An antibody Fv against a Clostridium VanZ-like protein

The surface covered by this antibody was a largely helical patch, rich in lysines and dotted with aromatic side chains, that took in the C-terminal end of a VanZ-like domain-containing protein from Clostridium. All structures and binding outcomes described here came from computation, and none was measured.

The target sequence was: MNKKLKWFLLIAWMCIIFWFSHQPSIQSDEQSYLVISMLRTIGINFNGIFGELSNFIIRKLGHFTEYFILYILFYNVLKEYFKFKSSILLSIVFVFLYACSDEFHQLFVIGREGSIKDVILDTSGGMMGMLIVYIKNKIKYVSTL

The starting Fv was: VH: QVQLVQSGAEVKKPGSSVKVSCKASGGDILEYRISWVRQAPGQGLEWMGWILLFVEKSNYAQKFQGRVIITADESSNTAYMELNSLKSEDTAVYYCAKIDLGLLTDDDGDDRTELDIWGQGTMVTVSS VL: DIVLTQTPLSLPVSLGDQASISCRSSQSVVDSNGNNNLHWYLQKPGQSPKLLIYKASNRASGVPDRFSGSGSGTDFTLKISRVEAEDLGVYFCSQVVDKTTYTFGAGTKLELK

Predicted structure:
């Protein structure tokens, strides 16, 4: 995958995260309900499993997944410029900084709140991305033995 | 451009040890398989062993098993070959050479076995 | 142990001649993916070996197209279509058993008549 495509995917995903964070709380709730409805059409009764917590859980899974993917995209760009360990560490630093900026942005969105708990959750998504990248590369090298 | 720069020539007595360094510049030694190959004066090439630092594995030619230790240090971006119990027949030029597996990039480098970049060589003379 | 036999051991040539160097392996060098893990190196006088041909037939970066490699399994050939002065030196074939263990041929010295 060429360098320009990696940058495009990273920036596009950052814009998508920004777009979701810019939505007022009512529209964000509708998006969560849409996901729950889509799961129902494939046979997953999310409301039946989690009851009143369904919207909360969908929103948290969304944040986690968004920042998991963001880590992967940062890593794919940064590995073009830096050694492995630097790329791994800088990627999680940038995920953290973007999570902080995202929560700051939410202070200006009607019905939305900034929360340090969300920064922790978002960074946790990035940490899972870091683990997957490390394990994937470890497995690749072991396979050459 | 990746270069492998080796330590300088050494003169050693029989029974002693030598440790030759191989510093990678312009690349990351963590990504490479580093092989050591020697050439006695007027003779051909003889493989000694390799190290793959990312998984901390080494492999040695049977002839050198028990006498050679190949290590690497990521912080200095340097590989090392230590040969113990030196004999006069160990007089040779010692080369490091690399395979770029490309596994930390998106390349399918897992089939690479060619030694694409070689160091300048280190002459080790063992004499009484 | 795999033995690589290079012939000839010395190849006197005139500039502009075609040269052909053979490398024969005691066992097949084909890996599980079908690749011939046989490589060619040139060592010019006073220099380190340099990669010429990898996986039997692929030229390394910067290698002139007058160099070509061919063969499969156990029999391999390096050809130089028009020998130039910069081509003089010792040519080594190598093979890799199980992607981990290397064997080199004895070398072929390409020299002027």
């Amino acid at each position: 995958m060429n360098k320009k495509l990696k940058w495009f995917l990273l920036i596009a995903w950052m814009c998508i995260i920004f777009w979701f964070s810019h939505q007022p709380s009512i529209q964000s709730d509708e998006q969560s309900y849409l996901v729950i409805s889509m799961l129902r059409t494939i046979g997953i009764n999310f409301n039946g499993i989690f009851g009143e917590l369904s919207n909360f859980i969908i929103r948290k899974l969304g944040h986690f997944t968004e920042y998991f993917i963001l880590y992967i995209l940062f890593y794919n760009v940064l590995k073009e410029y830096f050694k492995f360990k630097s790329s791994i560490l800088l990627s999680i630093v940038f995920v953290f900084l973007y999570a902080c900026s995202d929560e700051f942005h939410q202070l200006f969105v009607i019905g939305r709140e900034g929360s340090i708990k969300d920064v922790i959750l978002d960074t946790s998504g990035g940490m899972m991305g870091m683990l997957i990248v490390y394990i994937k590369n470890k497995i690749k090298y072991v396979s050459t033995l | 451009q990746v270069q492998l720069v080796q330590s300088g020539a050494e003169v050693k007595k029989p029974g002693s040890s030598v440790k030759v360094s191989c510093k990678a510049s312009g690349g990351d030694i963590l990504e490479y398989r580093i092989s050591w190959v020697r050439q006695a004066p007027g003779q051909g090439l003889e493989w000694m062993g390799w190290i793959l630092l990312f998984v901390e594995k080494s492999n040695y030619a049977q002839k050198f098993q028990g006498r050679v230790i190949i290590t690497a240090d990521e912080s200095s971006n340097t590989a090392y070959m230590e040969l113990n119990s030196l004999k006069s027949e160990d007089t040779a030029v010692y080369y490091c050479a690399k395979i770029d597996l490309g596994l930390l990039t998106d390349d399918d480098g897992d089939d690479r076995t060619e030694l694409d970049i070689w160091g300048q060589g280190t002459m080790v003379t063992v004499s009484s | 142990d795999i033995v690589l036999t290079q012939t000839p051991l010395s190849l006197p040539v005139s500039l502009g001649d075609q040269a052909s160097i053979s490398c024969r392996s005691s066992q097949s060098v084909v890996d599980s993916n079908g690749n011939n893990n046989l490589h060619w190196y040139l060592q010019k006088p006073g220099q380190s070996p340099k990669l010429l041909i990898y996986k039997a037939s692929n030229r390394a970066s910067g290698v002139p197209d007058r160099f070509s490699g061919s063969g499969s399994g156990t029999d391999f050939t390096l050809k130089i279509s028009r020998v130039e002065a910069e081509d003089l030196g010792v040519y080594f074939c190598s093979q890799v058993v199980d992607k981990t263990t290397y064997t080199f041929g004895a070398g072929t010295k390409l020299e002027l008549k």

Numbering runs sequentially along each chain, without an antibody numbering scheme. Binder residues carry a VH or VL label, and unlabelled residues are the target's. At the start, the VH loops gathered around Tyr141 and its neighbours, while VH Glu74 in the framework formed a salt bridge with Lys85. Each mutant was made from the baseline, the best design up to that point, and compared with it.

VH Arg33→His ranked lower and was dropped. The arginine, in CDR-H1, had hydrogen-bonded to Thr144, including its backbone. The mutant could not be placed reliably on the target, perhaps because histidine is too short to make those bonds.

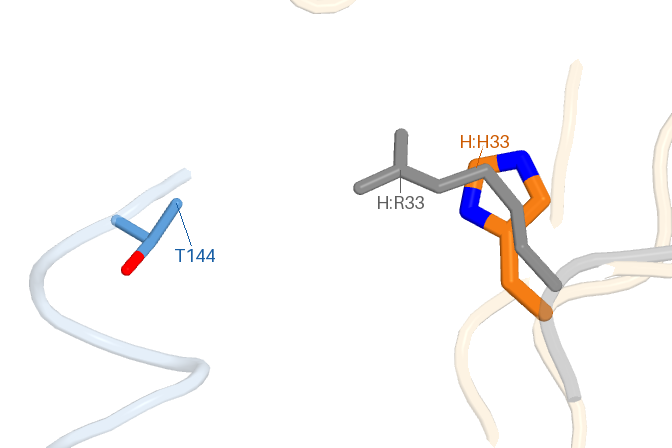
VH Arg33→His beside Thr144, with the old side chain in gray, the new one in orange and target residues in blue. The close-ups each come from a single predicted structure, whose polar contacts are dashed; only those that persist from model to model count as bonds in the text.

Together, VH Leu103→Asp and VH Thr105→Ser in CDR-H3 were predicted to stabilize the complex. The leucine had rested on Lys140 and Tyr141, whereas the aspartate lay against Lys79 and made a backbone hydrogen bond to Lys140. The threonine had only grazed those lysines, and the serine held no lasting contact. Elsewhere, VH Glu31 gained a salt bridge to Lys79 and VH Asp28 a hydrogen bond to the Phe84 backbone. An acid plausibly suited this positive surface, although neither replacement was tested alone. Both entered the baseline.

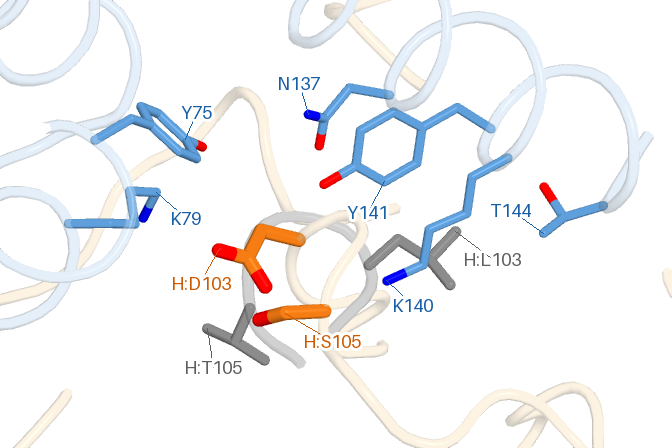
VH Leu103→Asp and VH Thr105→Ser, with Lys79, Lys140 and Tyr141.

VH Gly102→Phe was predicted to be strongly deleterious. The glycine's backbone had hydrogen-bonded to Tyr141, and with phenylalanine there no convincing complex emerged. This stretch of CDR-H3 may have lacked room for a ring, or needed a conformation that glycine adopts easily.

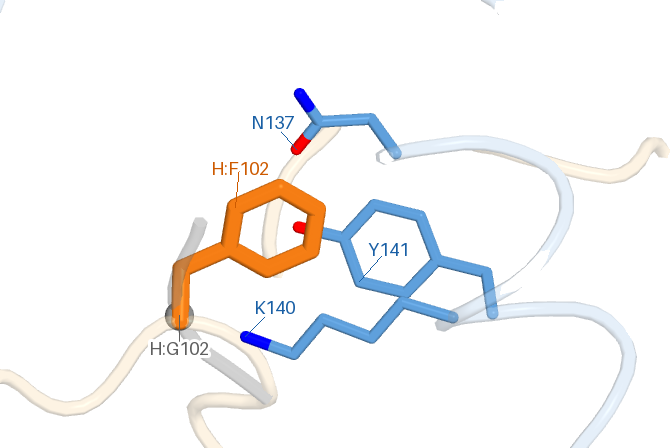
VH Gly102→Phe laid onto the earlier pose, near Asn137, Lys140 and Tyr141.

The CDR-H1 pair VH Asp28→Lys and VH Leu30→Thr ranked far lower, with no dependable binding geometry. The aspartate had sat against Lys83 and bonded to the Phe84 backbone, and the leucine had covered Phe84 and Lys85. Placing a positive charge among lysines and shrinking a hydrophobic side chain could each have contributed.

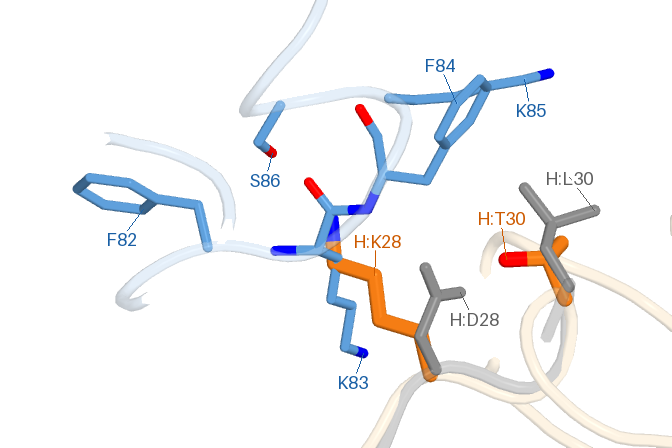
VH Asp28→Lys and VH Leu30→Thr laid onto the earlier pose, near Lys83, Phe84 and Lys85.

VH Asp28→Glu was predicted to destabilize the complex. The glutamate kept neither the Lys83 contact nor the Phe84 hydrogen bond, and VH Leu30 and VH Glu74 stopped packing against Lys85. Since the charge was unchanged, the aspartate's shorter length probably mattered.

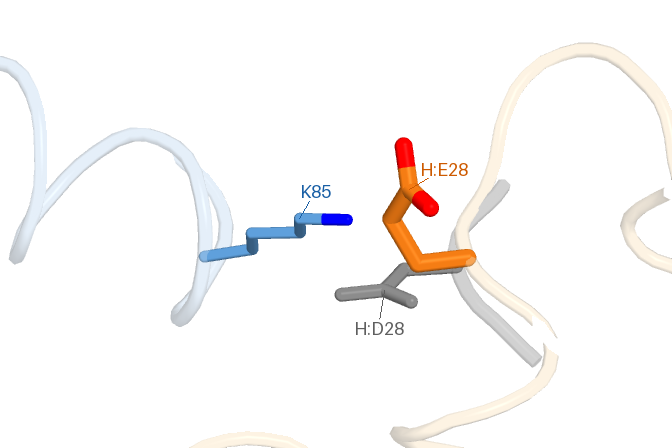
VH Asp28→Glu near Lys85, with the old binder laid onto the new pose.

With VH Phe54→Leu, the design ranked much lower. This CDR-H2 ring had nestled among Phe84, Tyr134, Asn137, Lys138 and Tyr141, and the mutant's position on the target was uncertain. Leucine is also hydrophobic, but it apparently could not stand in for a broad, flat ring.

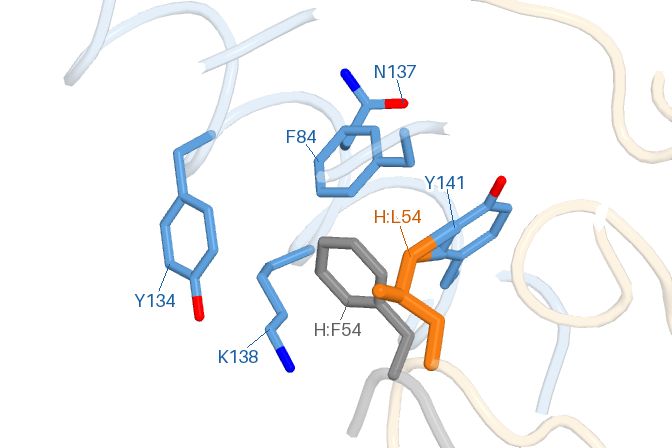
VH Phe54→Leu among Phe84, Tyr134, Asn137, Lys138 and Tyr141.

Combining VH Asp28→Ser with the reversion VH Asp103→Leu was predicted to destabilize the complex severely, and gave no trustworthy pose. One aspartate had met Lys83 and Phe84, the other Lys79 and Lys140. Removing acids from a lysine-rich interface was a likely cause, though their shares could not be separated.

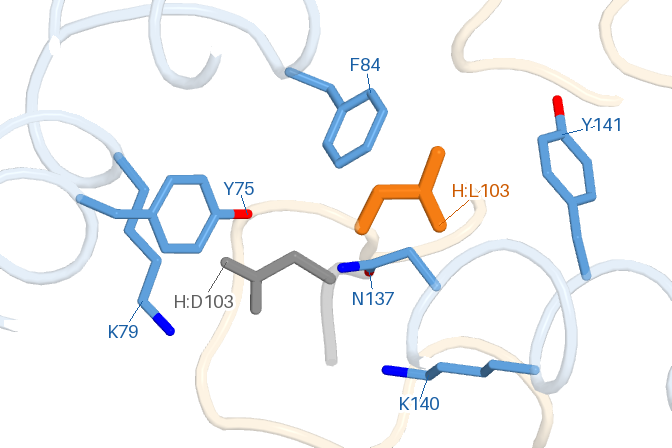
VH Asp103→Leu, with Lys79, Lys140 and Tyr141.

VH Leu30→Ile ranked far below the baseline. Where leucine had packed against Phe84 and Lys85, isoleucine only brushed Lys85, and the bond from VH Asp28 to Phe84 disappeared. The side chains are isomers, so branching closer to the backbone may have upset the fit of CDR-H1.

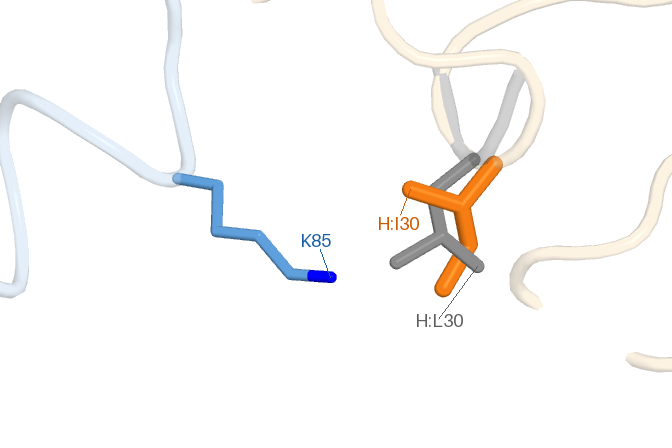
VH Leu30→Ile near Lys85, with the old binder laid onto the new pose.

VH Leu104→Pro was predicted to be beneficial and was carried forward. The leucine had touched Val133 and Lys136, with a backbone hydrogen bond to Asn137. Proline gave up that bond and lay against Lys136, Asn137 and Lys140. Further along CDR-H3, VH Ser105 gained a hydrogen bond to Lys79 and VH Asp106 formed salt bridges with Lys6 and Lys79, although VH Glu31 lost its own bridge. The rigid ring may have held the loop in a shape that presented these polar groups well.

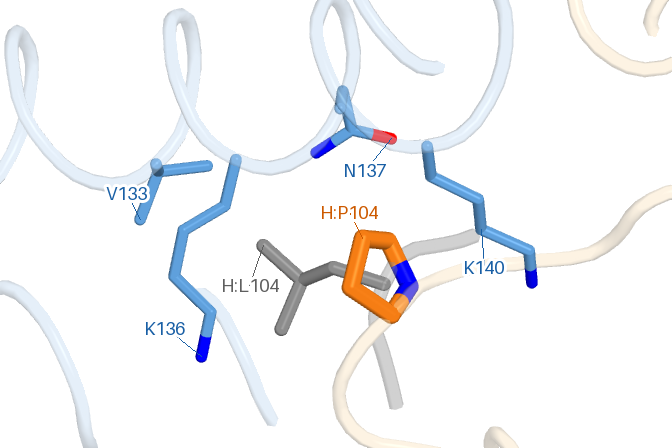
VH Leu104→Pro, with Val133, Lys136, Asn137 and Lys140.

A mutant carrying VH Leu30→Ala and VH Pro104→Ala ranked lower. VH Ala30 lost the leucine's hold on Phe84 and Lys85 and merely skimmed Tyr141. VH Ala104 kept the proline's neighbours and restored the backbone bond to Asn137, but VH Asp106 lost its bridge to Lys6. Reduced packing, a looser loop or both could have been responsible.

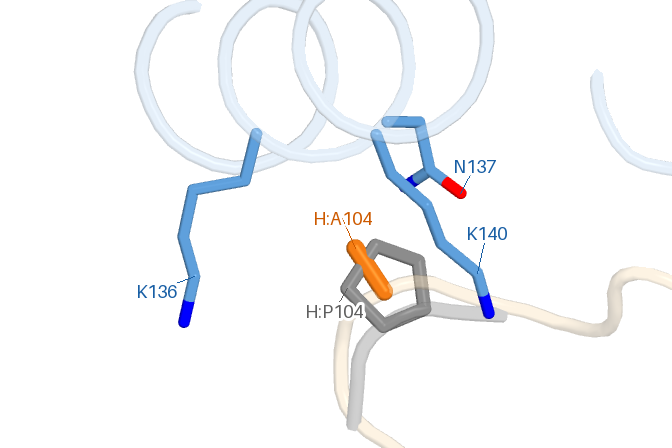
VH Pro104→Ala, with Lys136, Asn137 and Lys140.

VH Asp107→Ser was predicted to be neutral, so the aspartate stayed. Both side chains made only glancing contact with Lys140, suggesting that this CDR-H3 charge contributed little in that baseline.

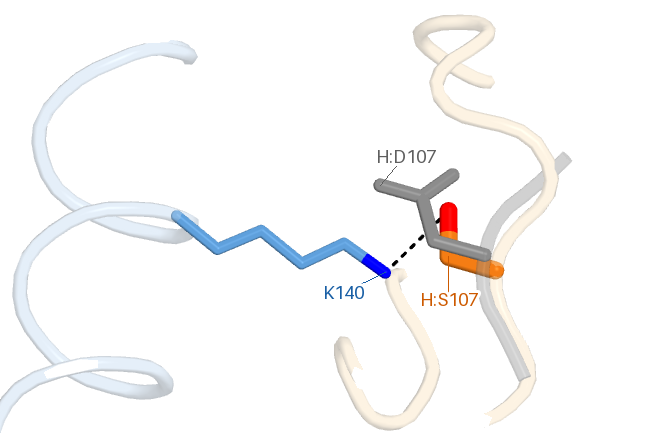
VH Asp107→Ser beside Lys140.

VH Glu31→Arg ranked higher and became the new baseline. By then the glutamate had only faint contact with Tyr141. Arginine hydrogen-bonded to Tyr75, Asn137 and Tyr141 and leaned on Phe84. Its length and multiple hydrogen-bond donors seemed to outweigh any cost of adding positive charge near this lysine-rich patch.

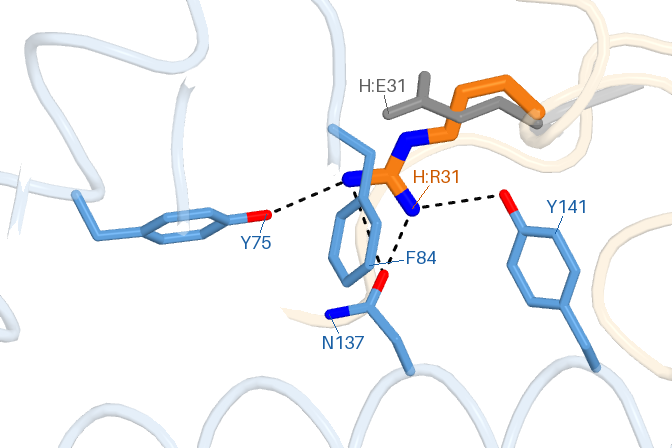
VH Glu31→Arg, with Tyr75, Phe84, Asn137 and Tyr141.

In CDR-L3, VL Thr100→Ile left the ranking essentially unchanged and was not kept. Threonine had scarcely reached Leu145, and isoleucine found no steady partner, so the added hydrophobicity probably went unused.

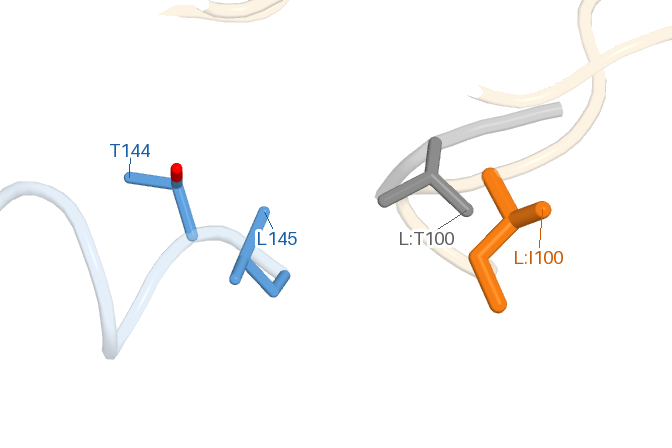
VL Thr100→Ile near Thr144 and Leu145.

VH Leu52→Trp with VH Asp103→Asn was predicted to be highly deleterious, and the complex could not be modelled with confidence. The CDR-H2 leucine had packed against Tyr141, while the aspartate now had a hydrogen bond to Tyr75 and a salt bridge to Lys79. Tryptophan may have crowded Tyr141, and neutral asparagine cannot form a salt bridge, but the pairing left the cause unresolved.

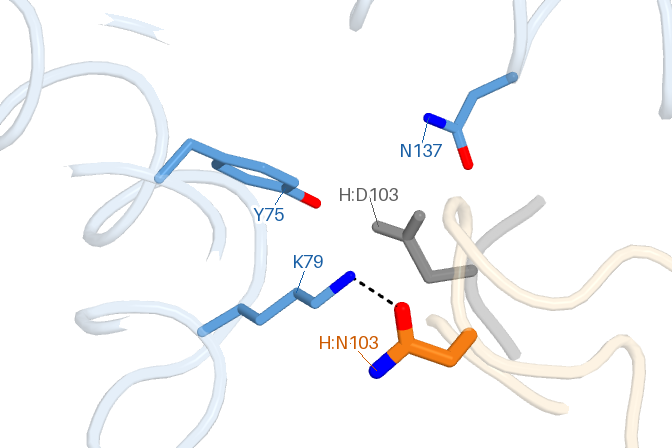
VH Asp103→Asn, with Tyr75, Lys79 and Asn137.

VH Phe54→Trp ranked level with the baseline, which kept its phenylalanine. Tryptophan met the same neighbours: Phe84, Tyr134, Asn137, Lys138 and Tyr141. Taken with the leucine result, this suggested that the site favored an aromatic ring but gained nothing from a larger one.

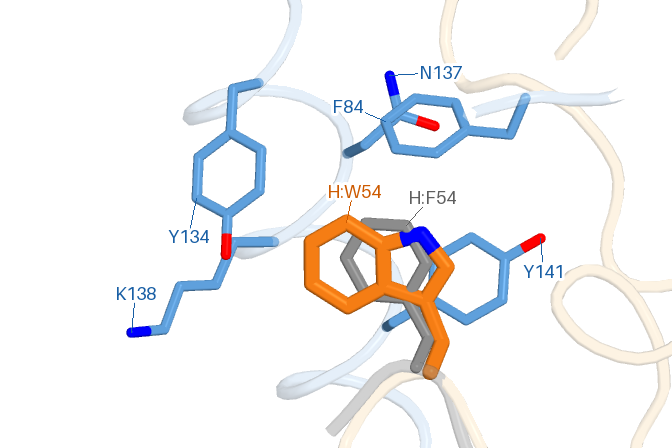
VH Phe54→Trp among Phe84, Tyr134, Asn137, Lys138 and Tyr141.

VH Gly27→Ala plus VH Phe54→Arg ranked far lower and yielded no reliable placement. The CDR-H1 glycine had only lightly touched Lys83. Trading the well-packed ring for a positive charge near Lys138 was the likelier problem, although an effect of alanine on loop shape could not be excluded.

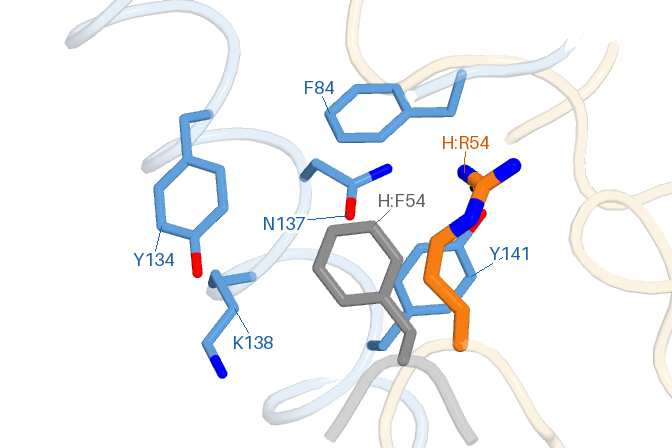
VH Phe54→Arg among Phe84, Tyr134, Asn137, Lys138 and Tyr141.

VH Arg31→Ser and VH Pro104→Gln were jointly predicted to destabilize the complex. Serine retained just a trace of contact with Tyr141 in place of the arginine's hydrogen bonds and Phe84 packing. Glutamine made the backbone bond to Asn137 but lost the proline's contact with Lys140. Either loss could have lowered the ranking.

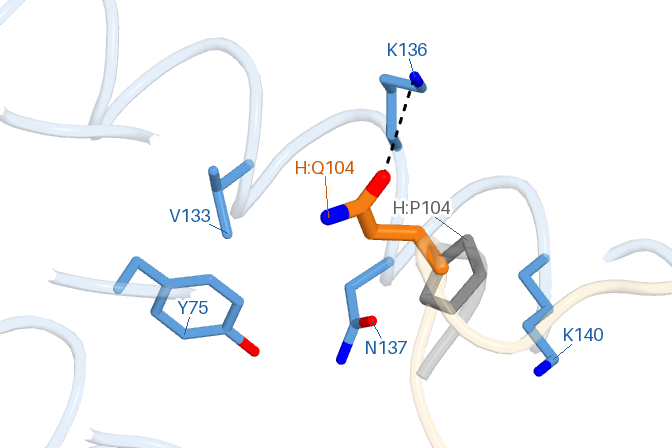
VH Pro104→Gln, with Lys136, Asn137 and Lys140.

The best design overall therefore carried VH Glu31→Arg, VH Leu103→Asp, VH Leu104→Pro and VH Thr105→Ser. It ranked far higher than the starting Fv, and its interface was predicted with confidence.

Its sequence was: VH: QVQLVQSGAEVKKPGSSVKVSCKASGGDILRYRISWVRQAPGQGLEWMGWILLFVEKSNYAQKFQGRVIITADESSNTAYMELNSLKSEDTAVYYCAKIDLGDPSDDDGDDRTELDIWGQGTMVTVSS VL: DIVLTQTPLSLPVSLGDQASISCRSSQSVVDSNGNNNLHWYLQKPGQSPKLLIYKASNRASGVPDRFSGSGSGTDFTLKISRVEAEDLGVYFCSQVVDKTTYTFGAGTKLELK

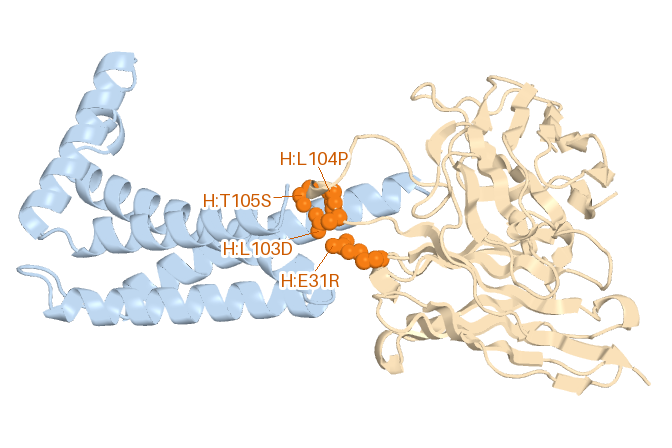
The final complex, with the target in pale blue, the binder in pale orange and the side chains that differ from the start as orange spheres.

For this target, the predictions favored an interface carried by VH and centred on Tyr141. They preferred an aromatic ring at VH 54, arginine at VH 31 to reach Tyr75, Asn137 and Tyr141, and arginine at VH 33 for Thr144. Along Lys83 to Lys85, they favored the specific shapes of VH Asp28 and VH Leu30. In CDR-H3, they favored glycine at VH 102 and proline at VH 104, with VH Asp103, VH Ser105 and VH Asp106 facing Lys79, although the evidence for those polar residues was less direct. VH 107 and VL 100 tolerated the replacements tried. The changes to avoid, by these predictions, were bulk at VH 102, loss of the ring at VH 54, shortening either arginine, removing the acids at VH 28 and VH 103, and even conservative replacements at VH 28 and VH 30.